Minibinder mutants against an SCP domain-containing protein

Target, an SCP domain-containing protein from Mesangiospermae (possibly a single domain of it): MEMRSKFTLGTFLLLSSLVSLSYSYSTDEDSSQLMSRRLLNQASDMSIQQYLIPHNIIREERRLPPLKWSKKLAKFASWWAHKRQADCALIHSNSDYGENLFWGSGKDWKPGDAVAAWAEEKDYYDHKKNTCTKNKDCLHYTQMIWKDSLKIGCAKVVCRSGDTLIGCNYDPHGNVIGQKPF

Starting minibinder, 74 residues: PRTREFTPEEVERYLNASPAEQRRMRVELAAELRRRLQEPDDPSAPWAVVASRADGADGPQERMRLHLPTPAEL

The site centres on the target strand running from E99 to S105. The binder's second strand, W47 to D55, pairs with it through backbone hydrogen bonds and also reaches target H92, L139, H140 and the loop from H173 to I177. In the starting design, the binder's helices rest on the target between D45 and E61, and its N-terminal residues meet target K110, D113 and E120.

Every structure and binding outcome here comes from a computed prediction of the interface, not from measurement. Each mutant is made from and compared with the best design so far, called the reference, and its mutations carry forward only if it replaces that design.

Mutant 1. R65Y replaces a third-strand arginine that lies against target D137. Predicted binding is weaker. The mutant cannot be placed reliably on the target, so there are no contacts to explain the loss.

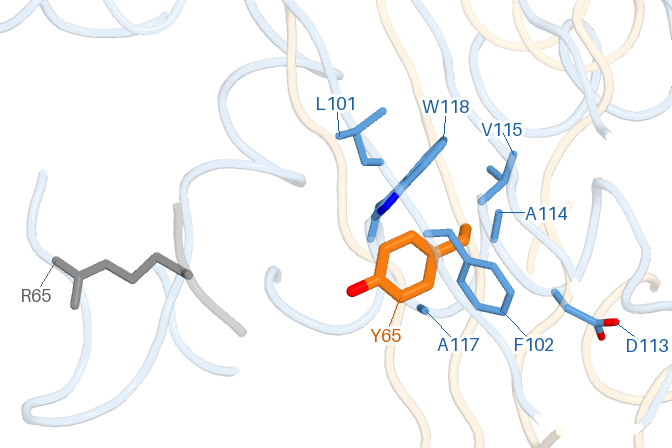
R65Y laid onto the reference pose, with the old side chain gray, the new one orange and target residues, including F102, A117 and W118, blue. The close-ups each come from a single predicted structure, whose polar contacts are dashed; a bond that most other predictions lack is treated as absent in the text.

Mutant 2. R26F+E28R+W47Q alters the second helix and second strand. Binder R26 touches target I57 and forms a salt bridge with target E60, binder E28 has no steady partner, and binder W47 rests on target W103. The set is predicted to destabilize the complex. Binder F26 still meets target I57 and binder Q47 keeps the backbone bonds to target S105, but the salt bridge and tryptophan packing disappear, and the pose shifts. The lost aromatic contact may contribute, though no mutation is tested alone.

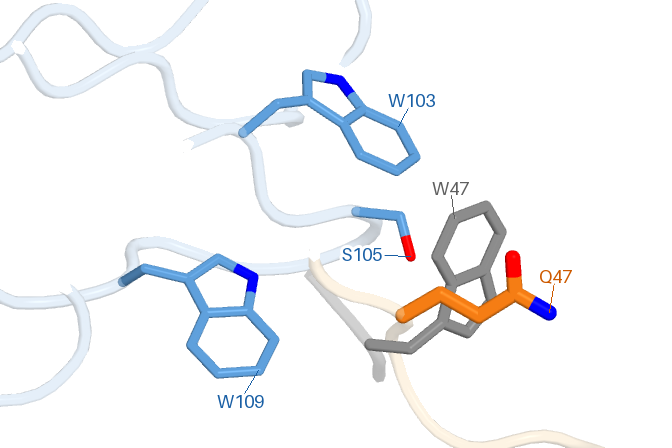
W47Q beside target W103, S105 and W109.

Mutant 3. R26L removes the second-helix arginine that contacts target I57 and pairs with target E60. Predicted affinity is essentially unchanged, and the reference stays. The leucine sits against target N56, I57 and E60, which suggests that the salt bridge is dispensable or that nonpolar packing makes up for it.

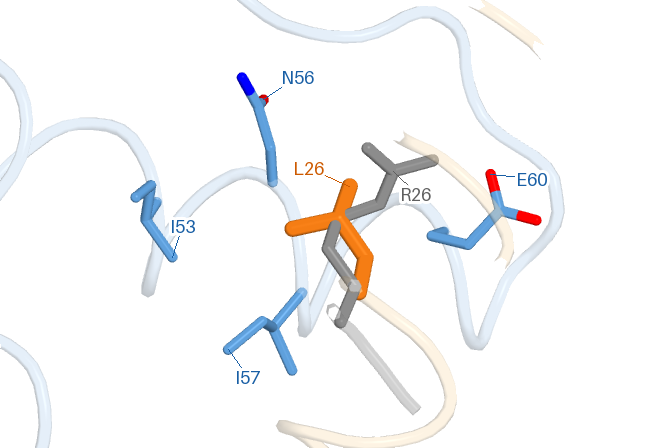
R26L with target I53, N56, I57 and E60.

Mutant 4. E5D shortens a first-strand glutamate that forms a salt bridge with target K110. Predicted affinity is lower. The aspartate still touches the lysine but no longer makes the salt bridge, probably because it is one methylene too short to place its charge well.

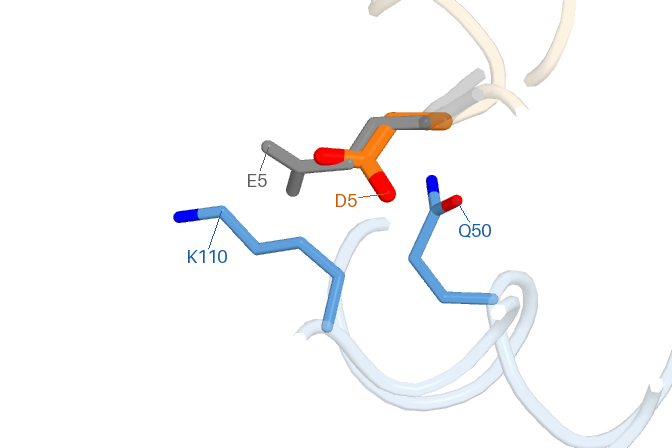
E5D near target Q50 and K110.

Mutant 5. V11M+P46G+S52L changes three regions. First-helix V11 contacts target M46 and Q49, and the binder's loop residue P46 contacts target S105, K107 and W109. Second-strand S52 hydrogen-bonds to target H92, E99, N100, L139 and H140. The combination is predicted to destabilize the complex. The pose moves, binder M11 has no steady contact, G46 only grazes the target, and L52 retains just the backbone bond to target H92. Leucine is plausibly too bulky and nonpolar for the serine's niche, although the other mutations may share the blame.

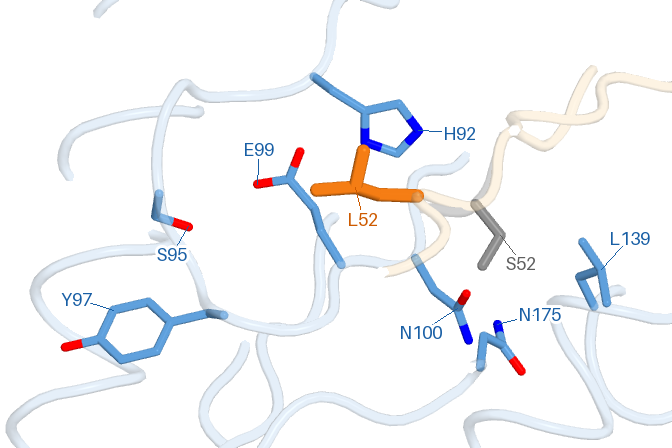
S52L among target H92, E99, N100 and L139.

Mutant 6. V50L lengthens a second-strand residue that sits against target F102, W118 and H140. Predicted binding is stronger, and this mutant becomes the reference. The leucine keeps only target H140, while binder A51 gains packing with target L101 and binder R53 bonds to the backbone of target S95. The benefit may come from how the neighbouring strand residues settle.

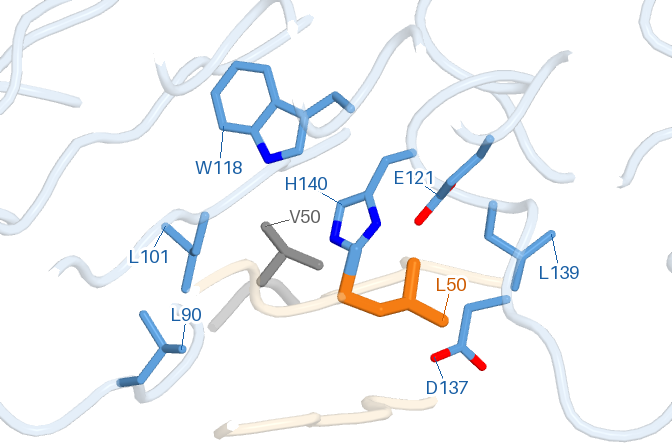
V50L with target L101, W118 and H140.

Mutant 7. E62D shortens a third-strand glutamate that leans on target H92. Predicted binding stays about the same, and the mutation is not kept. The aspartate has no steady partner, so the histidine contact appears to contribute little.

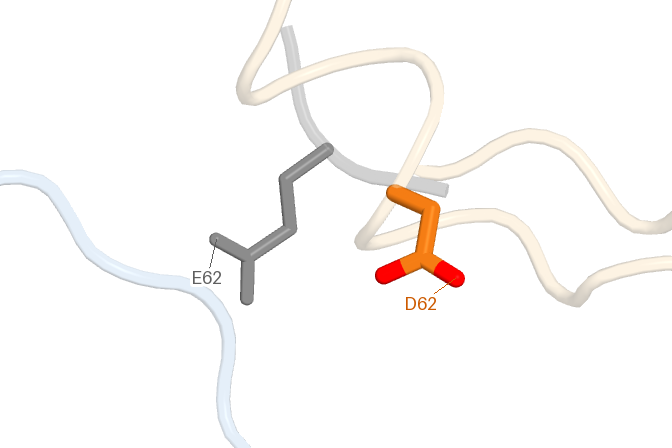
E62D with the old binder laid onto the new pose and no target residue near enough to draw.

Mutant 8. A45W+A51H+R65K spans a loop and two strands. Binder A45 has no steady contact, binder A51 fits against target H92 and L101 with a backbone bond to target H140, and binder R65 now forms a salt bridge with target D137. Predicted affinity is lower. The new tryptophan reaches target K107 and W109, but the histidine touches only target L90 and the lysine has no lasting partner. Crowding of the paired strand or loss of the salt bridge could each account for the result.

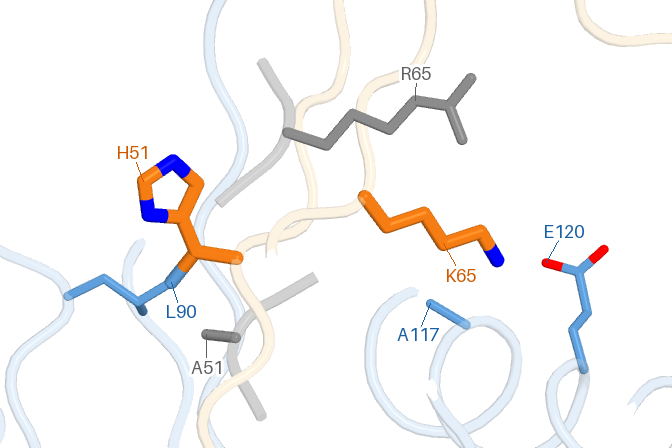
A51H and R65K, with the old binder laid onto the new pose, near target L90, A117 and E120.

Mutant 9. L15Q+R26L+L29A changes both binder helices. The old L15 touches target D45 and Q49, binder R26 meets target N56, I57 and E60, and binder L29 brushes target I53 and I57. Predicted binding is much weaker, and no reliable pose emerges. Since R26L alone is neutral in mutant 3, suspicion falls on losing the two original leucines, which may support the binder's fold as well as its interface.

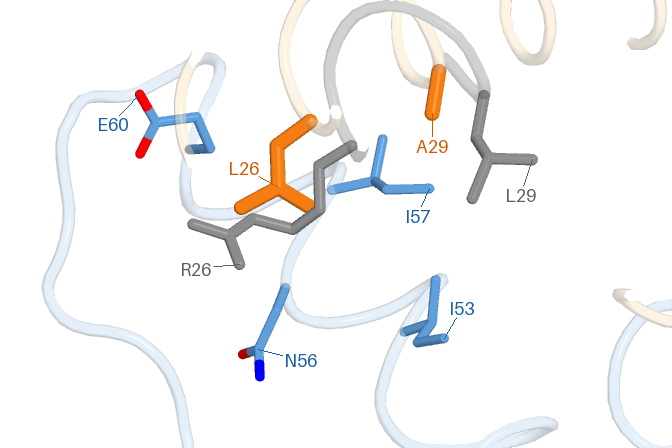
R26L and L29A with target I53, N56, I57 and E60.

Mutant 10. D55S replaces a second-strand aspartate that hydrogen-bonds to target H173 and pairs its backbone with target N175. Predicted affinity is about level, so the aspartate stays. The serine still touches target H173 without that hydrogen bond, and makes backbone bonds to target N175 and I177. A negative charge seems unnecessary here.

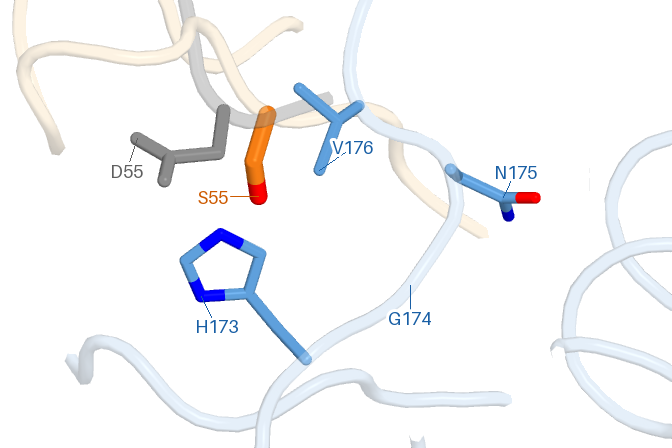
D55S beside target H173, G174, N175 and V176.

Mutant 11. L66Y puts an aromatic ring in place of a third-strand leucine that touches target L90. The mutation is predicted to leave the complex about as stable as before and is not kept. The tyrosine makes no steady contact, suggesting that this packing is of minor importance.

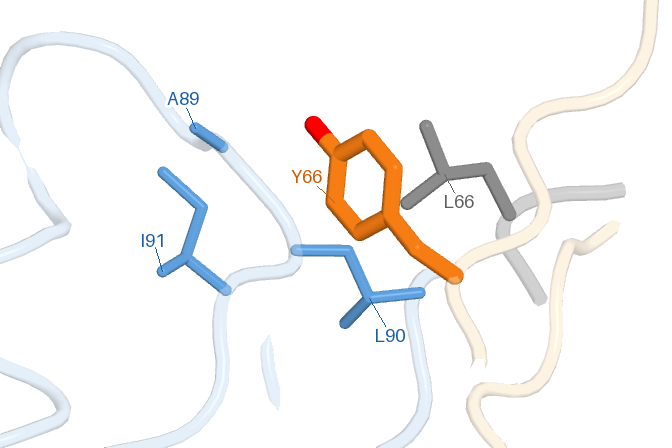
L66Y, with the old binder laid onto the new pose, near target A89, L90 and I91.

Mutant 12. L50A trims the second-strand leucine that rests on target H140. It is predicted to stabilize the complex, and the mutant becomes the reference. Alanine keeps that contact, while binder S52 gains a hydrogen bond to the backbone of target E99 and binder R53 gains a backbone bond to target H92. Both a larger and a smaller residue improve on valine, so size alone is no explanation. One possibility is that the strand seats better without a beta-branched side chain here.

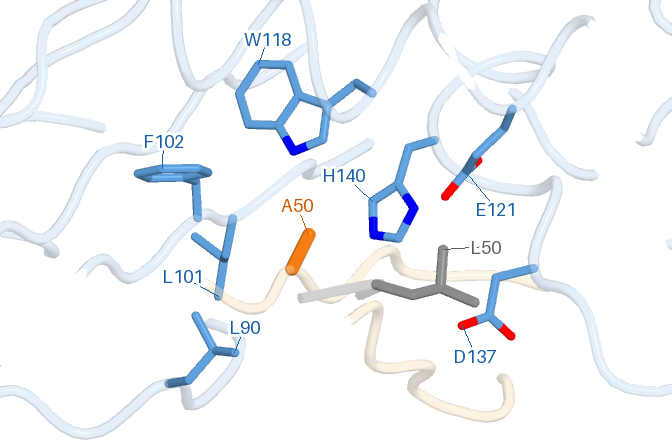
L50A with target L101, F102, W118 and H140.

Mutant 13. E5L removes the charge from the first-strand glutamate lying against target K110. Predicted affinity is far lower, and the model finds no dependable placement for the binder. Together with E5D, this suggests that a long acidic side chain is favored while position 5 faces that lysine.

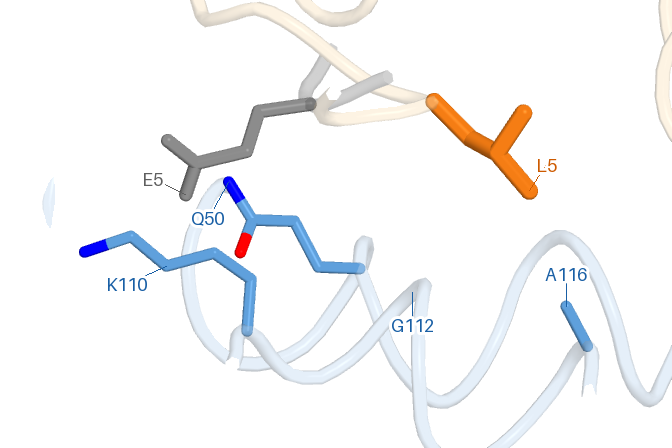
E5L near target Q50, K110, G112 and A116.

Mutant 14. D55R+R65Y+H67Y changes the second and third strands. In the current reference, binder D55 only pairs its backbone with target N175, and binder R65 and H67 have no steady contacts. Predicted binding is stronger, and all three mutations enter the reference. The new arginine bonds to the backbone of target S95 and Y97, lies along target D96 and H173, and pairs its own backbone with target N175 and I177. Binder Y65 hydrogen-bonds to target E121 and touches target D137, while binder Y67 skims target E120. The pose also shifts, taking the binder's N-terminus from target K110, D113 and E120 to the target's N135 to D137 loop. Arginine plausibly suits the backbone carbonyls and nearby acid, but credit cannot be divided. R65Y alone is unfavorable in mutant 1, so its effect may depend on context.

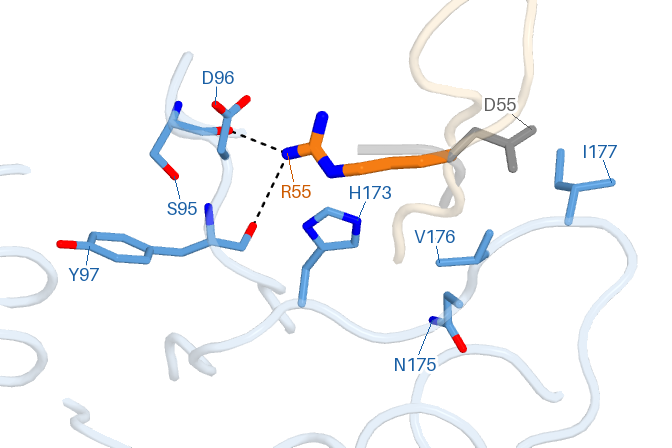
D55R among target S95, D96, Y97, H173 and N175.

Mutant 15. E5L now replaces a glutamate that touches target N135 and K136 and bonds to the backbone of target D137, close to that residue's negative charge. Predicted affinity is higher, and the mutant becomes the reference. Leucine keeps the packing on target N135 and K136, and probably helps by removing the repulsion. The same mutation has the opposite effect in mutant 13, where the position faces target K110.

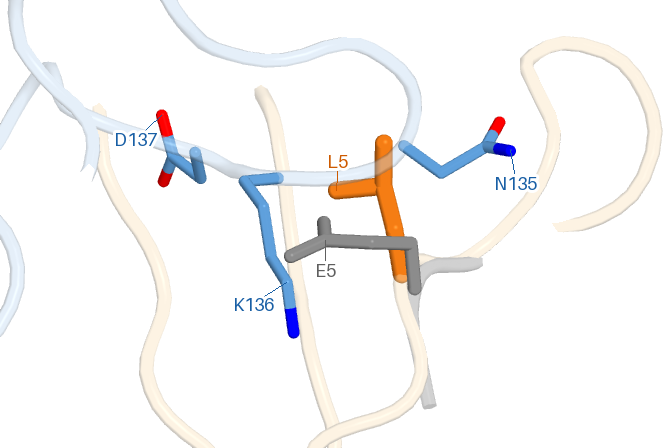
E5L beside target N135, K136 and D137.

Mutant 16. R23K+P46N+L74I alters the second helix and two loops. Binder R23 forms a salt bridge with target D163, binder P46 nestles against target G106, K107 and W109, and binder L74 touches target K107. The set is predicted to destabilize the complex. The lysine scarcely reaches target D163 and the isoleucine loses contact, while the asparagine keeps target K107 and W109 and bonds to the backbone of target S105. Binder Y14, P19 and A48 also lose contacts, so several small losses may add up.

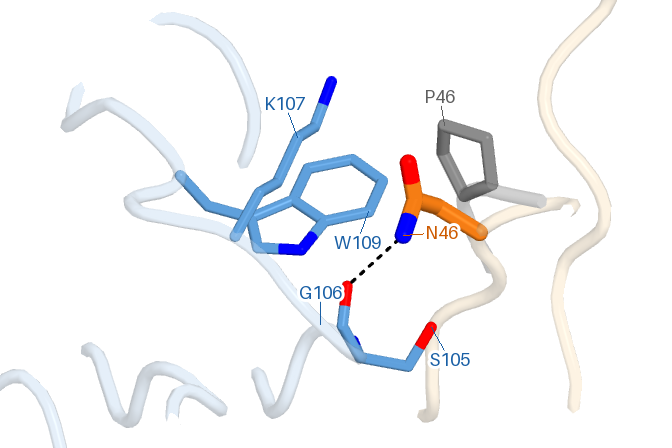
P46N with target S105, G106, K107 and W109.

Mutant 17. A50S adds a hydroxyl to a second-strand alanine that now only lightly contacts target L101, F102, W118 and H140. Predicted binding is about the same, and alanine stays. The serine hydrogen-bonds to target W118, but binder R55 loses a salt bridge with target D96 and binder Y67 leaves target A117. These changes may cancel, and serine also fits the idea that the position does well without beta branching.

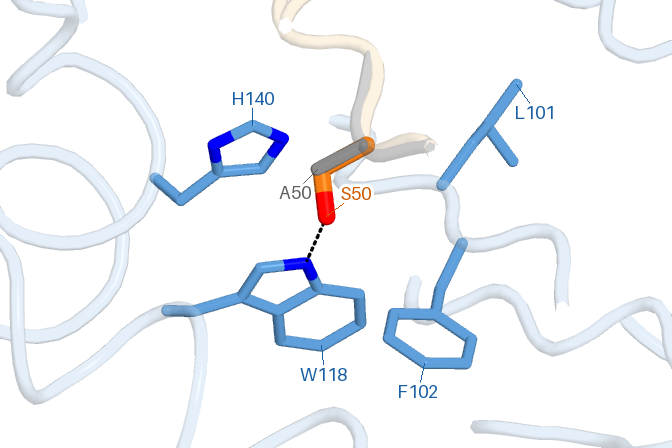
A50S among target L101, F102, W118 and H140.

Mutant 18. E62W replaces the third-strand glutamate beside target H92 with a large aromatic residue. Predicted affinity hardly moves, and the reference stands. The tryptophan covers target I91 and H92. As with E62D, the amount of contact at this position seems to matter little.

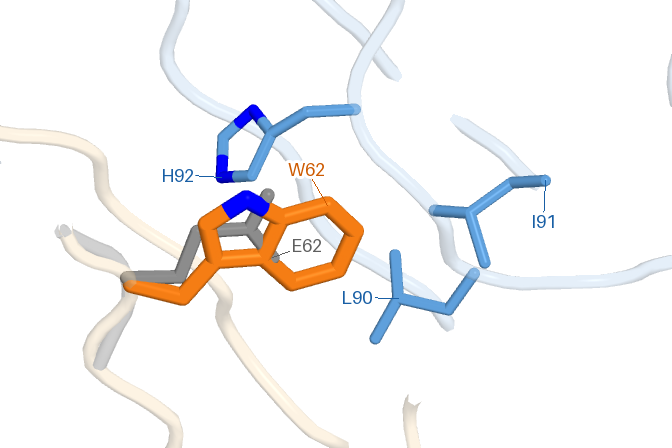
E62W near target L90, I91 and H92.

The best design overall is mutant 15, which carries E5L+V50A+D55R+R65Y+H67Y relative to the start. Its predicted binding is much stronger than the starting design's, and its interface is modelled with confidence.

Final sequence: PRTRLFTPEEVERYLNASPAEQRRMRVELAAELRRRLQEPDDPSAPWAVAASRARGADGPQERMYLYLPTPAEL

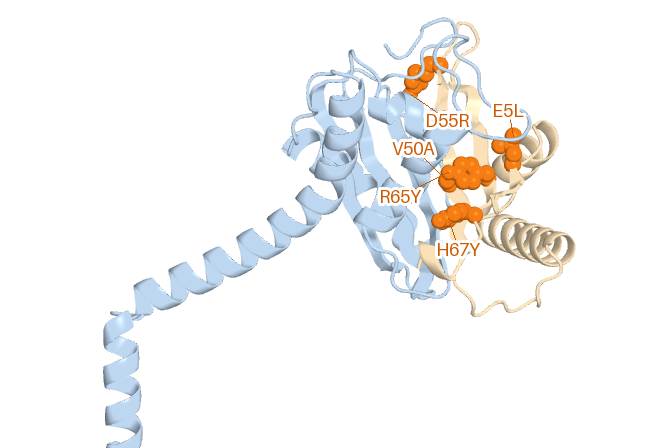
The whole final complex, with the target pale blue, the binder pale orange and the side chains that differ from the start as orange spheres.

Against this target, the predictions favor a binder strand that pairs with the backbone of target L101, W103 and S105 and continues to target N175 and I177. Along it, binder W47 and V49 cover target W103, small residues at binder positions 51 and 52 fit beside target H92 and H140, and binder R53 pairs with target E99. Binder position 50 does best with alanine or serine. Bulky residues at 51 or 52 and loss of the ring at 47 look worth avoiding, although that evidence comes only from combined mutations.

Around this strand, the predictions favor binder R55, Y65 and Y67 as a group, with the arginine near target D96 and the tyrosines near target E121 and A117. Binder R23, P46 and L74 are likewise best kept together, facing target D163 and the target loop around K107, whereas binder positions 62 and 66 tolerate the substitutions tried. Binder position 5 has to match the pose: the predictions favor glutamate when it faces target K110, and uncharged leucine when it lies beside target D137.